# Shaping a minibinder against ribosome-binding factor A

A proline in a surface loop of bacterial ribosome-binding factor A lies against a tyrosine, a phenylalanine and an arginine of an 84-residue helical minibinder. Around it, the target offers backbone groups, acidic side chains and a helix with a hydrophobic face.

Target sequence: MKSINLQRTESLLMELIPQALSNLDDERINSLPITGVNCKNGKYDAIVYFDGSDFDKDEIKAIISLLNRANGRIKSDVLASTSWYKCPNFTFVNDTSLEKSKHIEDLFAQIKKTKSSEE

Starting binder: DEEDEEIEEELEEIARRLFKSRRTVLYAILFVRLYFRGKRRGRRGSKRSERAVERAVRFILRLIANNPKDLELFIEFYLLVQSQ

All structures and effects here are computed, and none has been confirmed by experiment. Mutations are always in the binder, and each design is built on and compared with the reference, the best design so far.

## Helix 1 and the contact face beyond it

Leu11Phe leaves predicted affinity about the same. Neither side chain makes a lasting contact with the target from this position in helix 1, and the starting binder remains the reference.

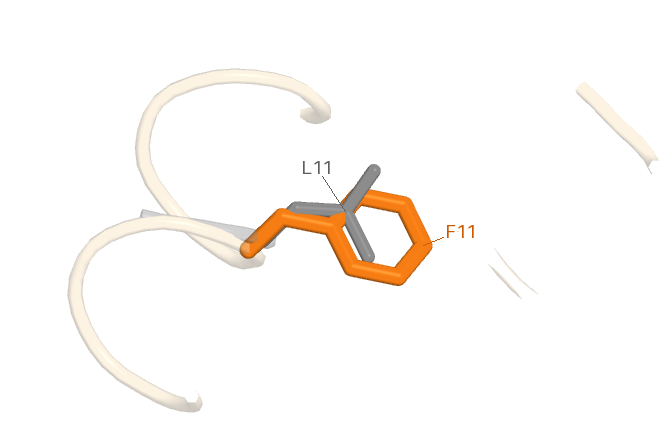
Leu11Phe, with the old side chain gray and the new one orange; target residues, blue in other close-ups, are too distant to be drawn. In every panel, a dashed line is a polar contact in that particular model; the discussion ignores those that don't recur across predictions.

Arg23Tyr + Arg37His + Ser49Gly is predicted to weaken binding. In helix 2, Tyr23 rests against target Met14 but gives up arginine's hydrogen bond to the backbone of target Ile34. His37 only grazes the target, and Gly49 bonds to target Glu27 through its backbone. The lost Ile34 bond is a plausible cause, though the mutations cannot be separated.

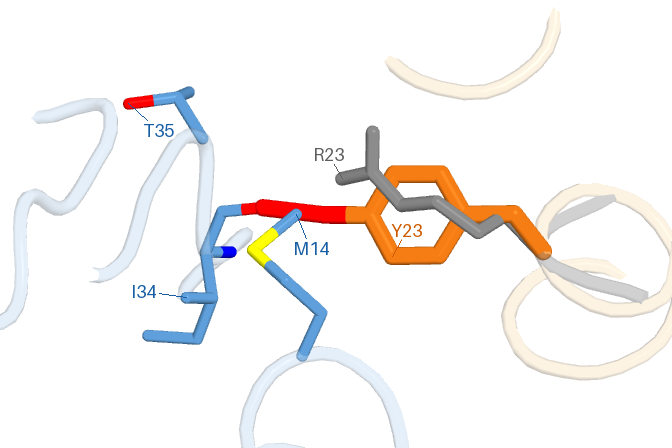
Arg23Tyr beside target Met14, Ile34 and Thr35.

With Leu61Asn, predicted affinity decreases sharply. This helix 3 leucine lies against target Ile104, Leu107 and Phe108. Asparagine keeps the Leu107 contact and bonds to the backbone of target His103, but a polar amide is probably a poor cover for so hydrophobic a patch.

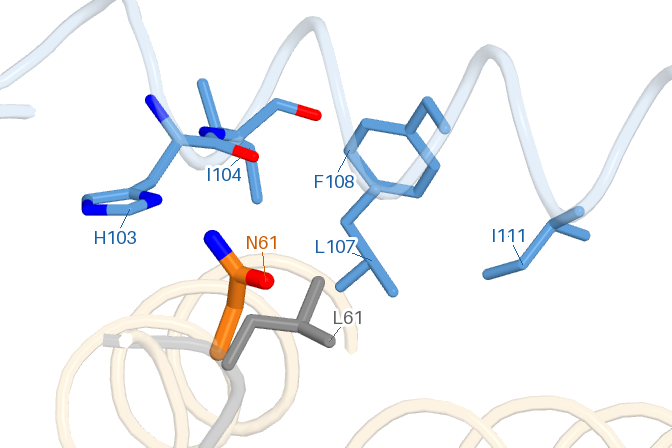
Leu61Asn among target His103, Ile104, Leu107, Phe108 and Ile111.

The modelled interface deteriorates with Arg41His + Arg58Lys + Leu79His. Lys58 preserves the salt bridge to target Glu105, and His79 finds backbone hydrogen bonds at target Ile111 and Thr114. The shorter, mostly neutral His41 loses the salt bridge to target Glu27, which may contribute to the decline.

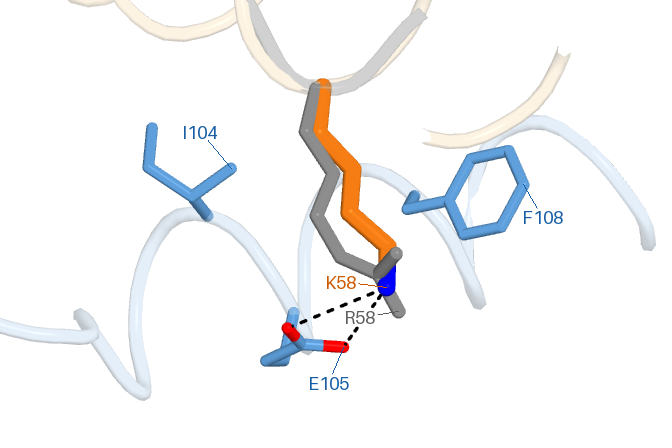
Arg58Lys with target Ile104, Glu105 and Phe108.

Arg55Gln + Phe74Trp + Tyr78Trp is far less likely to bind, by the model, which finds no reliable placement for it. In the reference, binder Arg55 hydrogen-bonds to target Ser31 and the Glu27 backbone, lies across Leu32, Pro33 and Phe55, and pairs with Asp54. Glutamine lacks that reach and charge, although bulky tryptophans near target Ile111 could also be responsible.

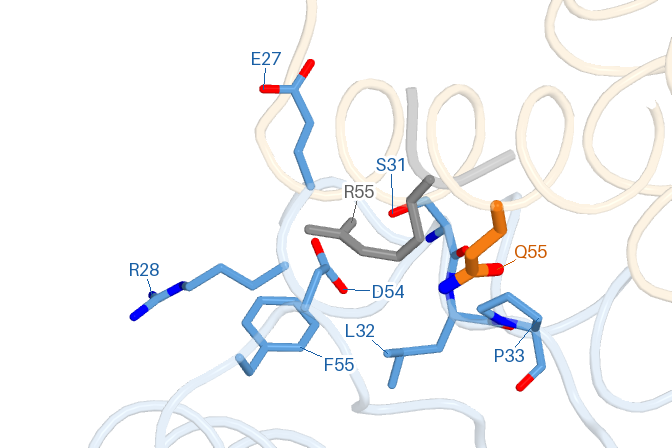
Arg55Gln laid onto the reference pose, near target Glu27, Ser31, Pro33 and Asp54.

## Around the target's proline loop

Arg23Lys is predicted to weaken binding greatly. Lysine keeps the positive charge, yet it loses the hydrogen bond to the backbone of target Ile34 and only brushes target Met14. Since tyrosine also loses this bond, the position appears to need the length and hydrogen-bonding geometry of arginine.

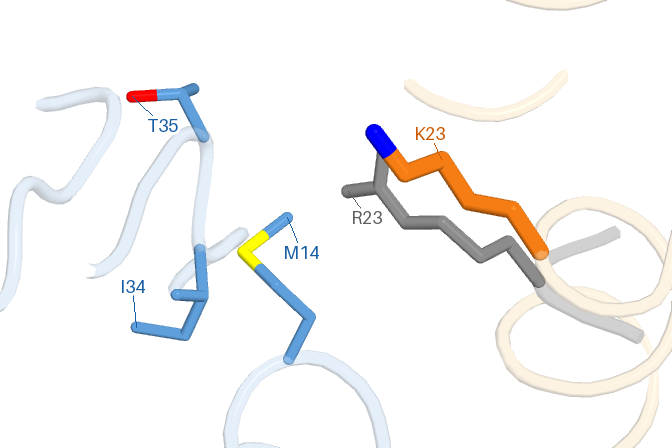
Arg23Lys beside target Met14, Ile34 and Thr35.

Ser49Ala is predicted to strengthen binding, and this design becomes the reference. The helix 3 serine's hydrogen bond to target Glu27 disappears, while binder Arg37 gains one to the backbone of target Leu24. Alanine favors a helix more than serine or glycine does, so a steadier helix may be worth more than the lost bond.

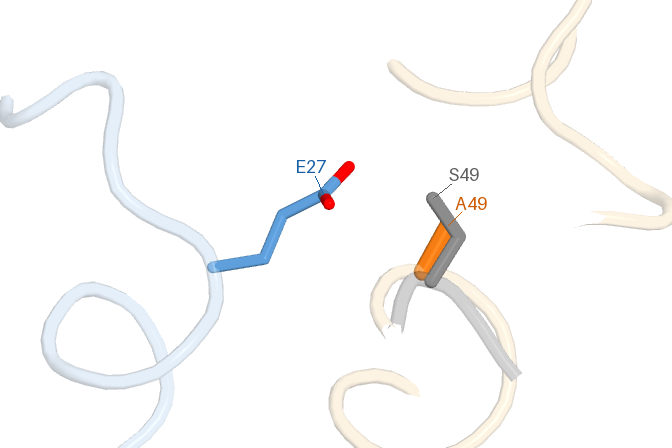
Ser49Ala next to target Glu27.

Arg48Ala + Phe59Lys + Gln82Met is predicted to destabilize the complex severely, leaving no trustworthy arrangement to inspect. In the reference, binder Phe59 covers target Pro33 and Thr35, where a charged lysine would plausibly be costly to bury. Removing Arg48 should ease repulsion from target Arg28, but any such benefit is hidden in this combination.

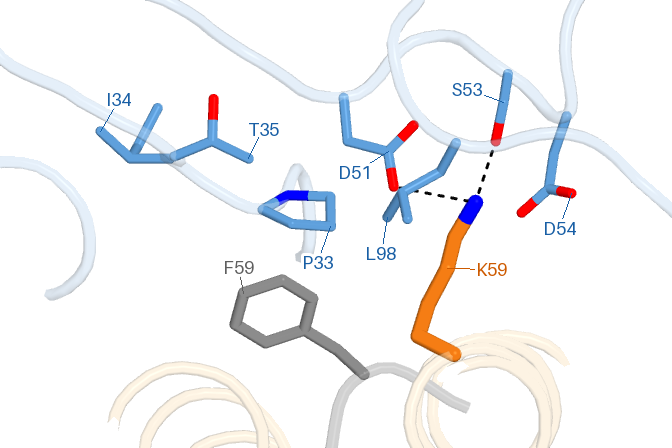
Phe59Lys with target residues including Pro33, Thr35 and Asp54.

With Leu30Tyr, the modelled interface deteriorates markedly. The helix 2 leucine sits against target Ser22, whereas tyrosine only skims target Pro18. Binder Arg37 and Arg41 also lose their links to target Leu24 and Asp25, suggesting that the large ring pushes the helix out of position.

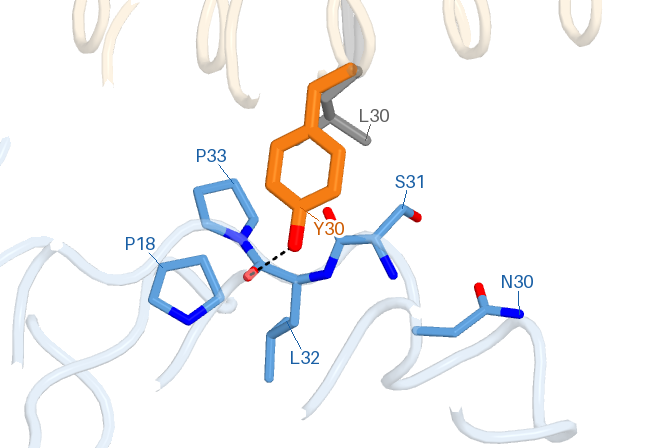
Leu30Tyr, with the old binder laid onto the new pose, near target Pro18, Ser31 and Pro33.

## The target's hydrophobic helix and central loop

Glu54Phe makes no clear difference to predicted affinity and is not kept. Both side chains contact target Phe108, but phenylalanine gives up the salt bridge to target Lys112, and binder Leu61 loses touch with target Ile104. The added hydrophobic surface may simply offset these losses.

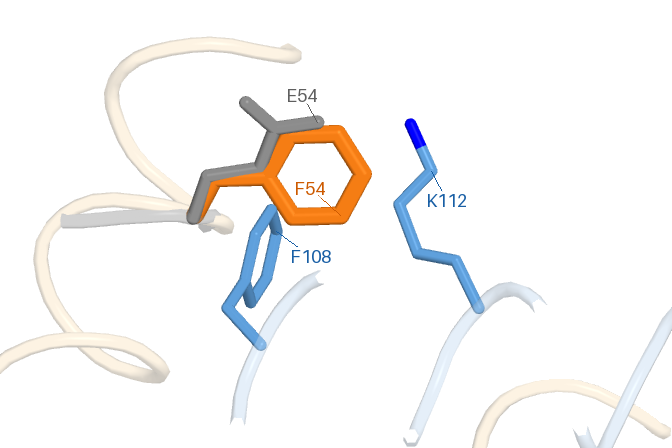
Glu54Phe with target Phe108 and Lys112.

For Tyr27Phe + Arg55Ala + Tyr78His, predicted affinity decreases steeply, and the binder's position becomes uncertain. Alanine cannot reproduce arginine's network around target Pro33, phenylalanine lacks the hydroxyl to bond with the backbone of target Ile34, and histidine offers target Ile111 a smaller, more polar ring. Any of these could contribute.

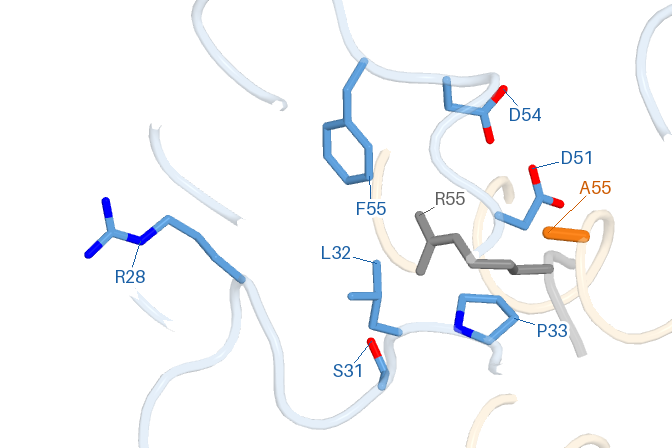
Arg55Ala with target residues including Ser31, Pro33, Asp54 and Phe55.

By the model, Tyr27Ala + Arg48Asn + Phe74Ile is less likely to bind. Ala27 loses tyrosine's contacts with target Pro18, Pro33 and Ile34, Asn48 retains only target Glu27, and Ile74 no longer reaches target Ile111. Binder Arg23 and Leu26 also lose contacts while Arg22 gains some, as though helix 2 shifts.

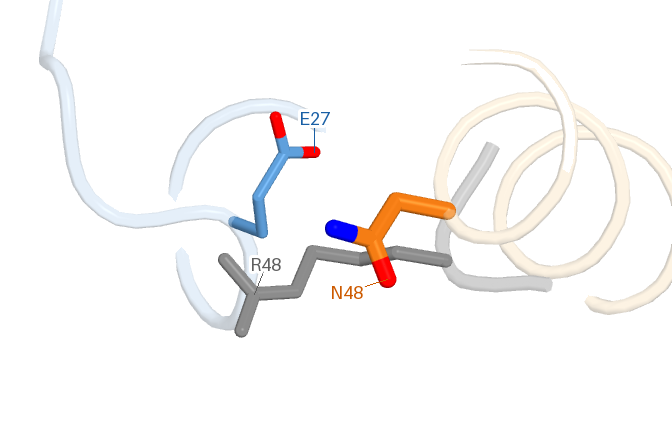
Arg48Asn near target Glu27, with the old binder laid onto the new pose.

## The charged rim and nearby packing

Arg41Lys leaves the modelled interface about as good as before and is not carried forward. The salt bridge moves from target Asp25 to Glu27. Unlike binder position 23, this one seems content with either positive side chain, perhaps because the acidic loop offers alternative partners.

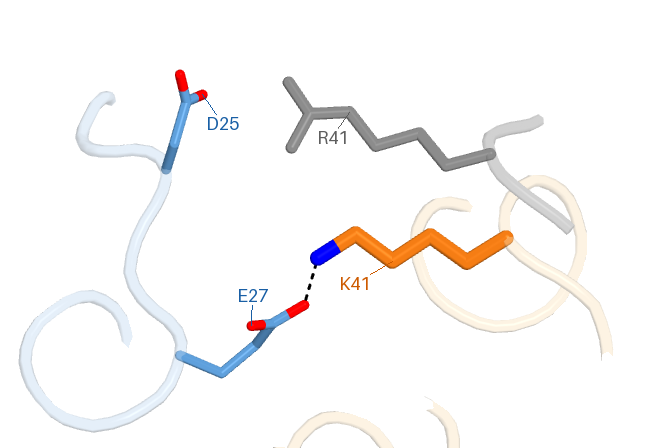
Arg41Lys with target Asp25 and Glu27.

With Gln82Lys, predicted affinity holds level and the reference stays. Lysine drops glutamine's contact with target Lys115, so that contact near the binder's end probably contributes little.

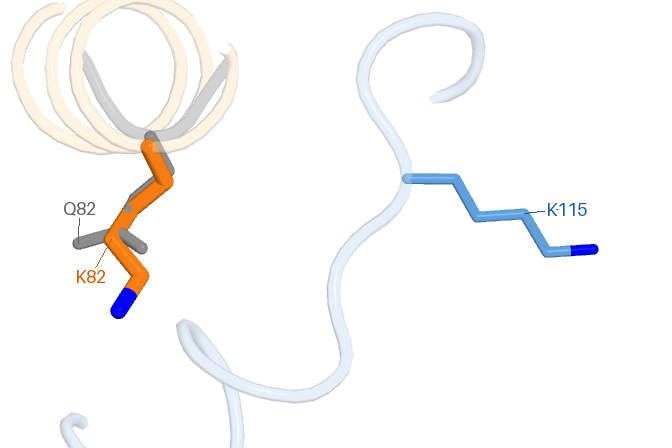
Gln82Lys near target Lys115.

Leu30Ile + Ala56Val + Leu79Arg is predicted to stabilize the complex, and all three join Ser49Ala in the reference. Ile30 touches target Pro18 as well as Ser22, and Val56 reaches target Ser31, where alanine has no lasting contact. In helix 4, Arg79 stays against target Thr114 and trades contact with Lys115 for a salt bridge to Glu118. Closer packing and complementary charge may both help, but no mutation can be credited alone.

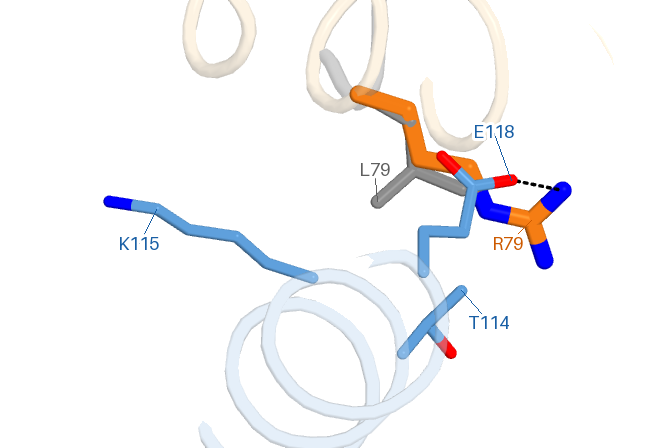
Leu79Arg with target Thr114, Lys115 and Glu118.

## The faces of binder helices 2 and 3

Tyr27Trp + Ile30Val + Arg62Gln is predicted to weaken binding. Trp27 still covers target Pro18 and Pro33 but makes no bond to the Ile34 backbone, and the smaller Val30 loses target Pro18. Gln62 exchanges a hydrogen bond to the backbone of target Glu99 for contact with Ile104. Each gives something up, so the cost may be shared.

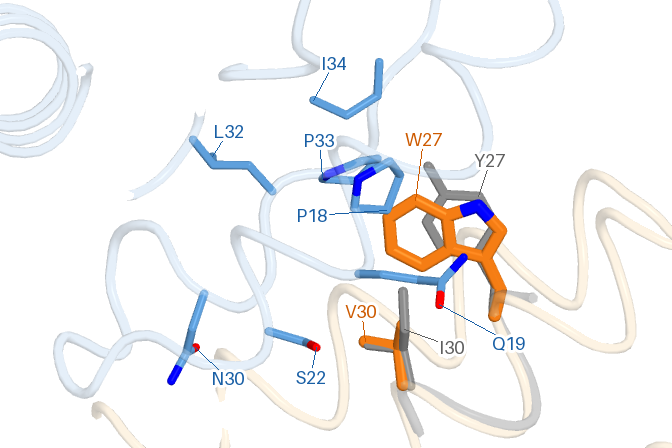
Tyr27Trp + Ile30Val with target residues including Pro18, Ser22, Pro33 and Ile34.

Tyr27Phe + Arg33Leu + Arg55Glu is much less likely to bind, by the model, and has no dependable docked structure. Glu55 would bring a negative charge toward target Asp54, turning attraction into repulsion. The missing hydroxyl at binder position 27 may add to this, while the original Arg33 only grazes target Ser22.

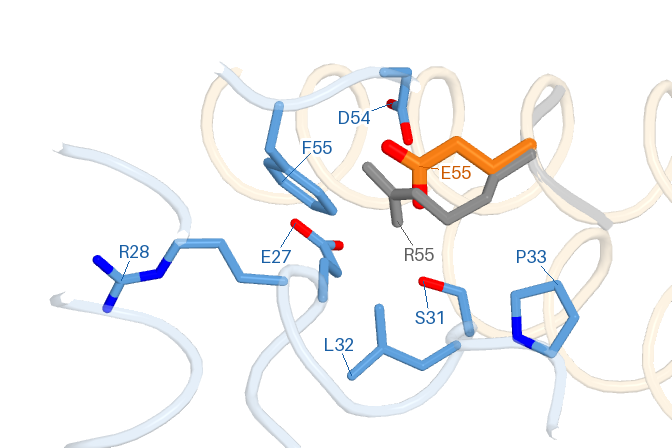
Arg55Glu laid onto the reference pose, near target Glu27, Pro33, Asp54 and Phe55.

With Ala49Arg + Arg55Glu + Arg58Gly, predicted affinity decreases drastically, and again the binder cannot be placed with confidence. Besides reversing the charge at position 55, the design removes the Arg58 side chain, which lies on target Ile104 and Phe108 and pairs with Glu105. Glycine may also loosen helix 3.

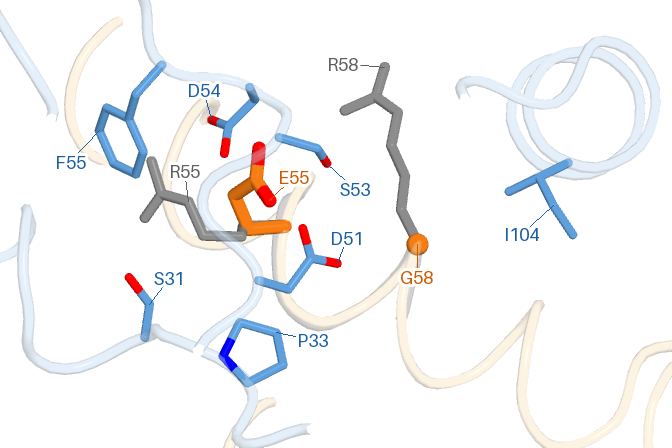
Arg55Glu + Arg58Gly laid onto the reference pose, near target Pro33, Asp54, Phe55 and Ile104.

## The whole interface

The best design is Leu30Ile + Ser49Ala + Ala56Val + Leu79Arg. Its interface is modelled with confidence, and its predicted binding is far stronger than that of the starting binder.

Final binder: DEEDEEIEEELEEIARRLFKSRRTVLYAIIFVRLYFRGKRRGRRGSKRAERAVERVVRFILRLIANNPKDLELFIEFYRLVQSQ

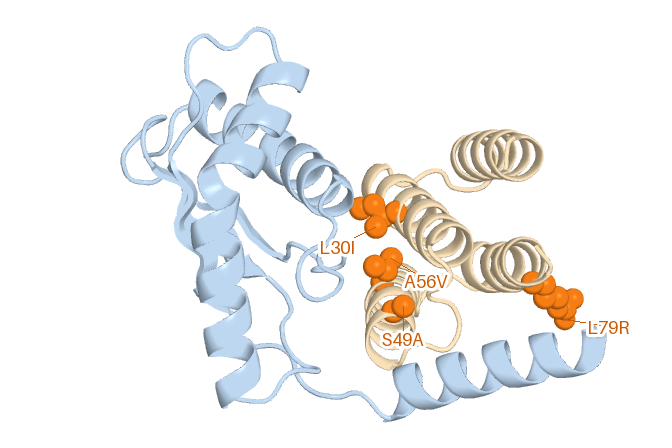
The final complex, with the target pale blue, the binder pale orange and the mutated side chains as orange spheres.

The predictions favor a binder that grips the target's Pro33 loop through both hydrogen bonds and packing. Binder Arg23 and Tyr27 bond to the backbone of target Ile34, while binder Tyr27, Arg55 and Phe59 surround the proline. Every design that replaces Arg55 fares far worse, though always alongside other mutations. Against the target's hydrophobic helix, the model prefers a nonpolar side chain such as Leu61.

Around this core, the predictions favor leucine or isoleucine at binder position 30, alanine at 49 and a positive charge at 41, with Val56 and Arg79 supported only in combination with Ile30. They argue against lysine at 23, a large ring at 30 and a polar amide at 61. Less directly, they also warn against removing the aromatic rings at 27 and 59 or the arginine at 55.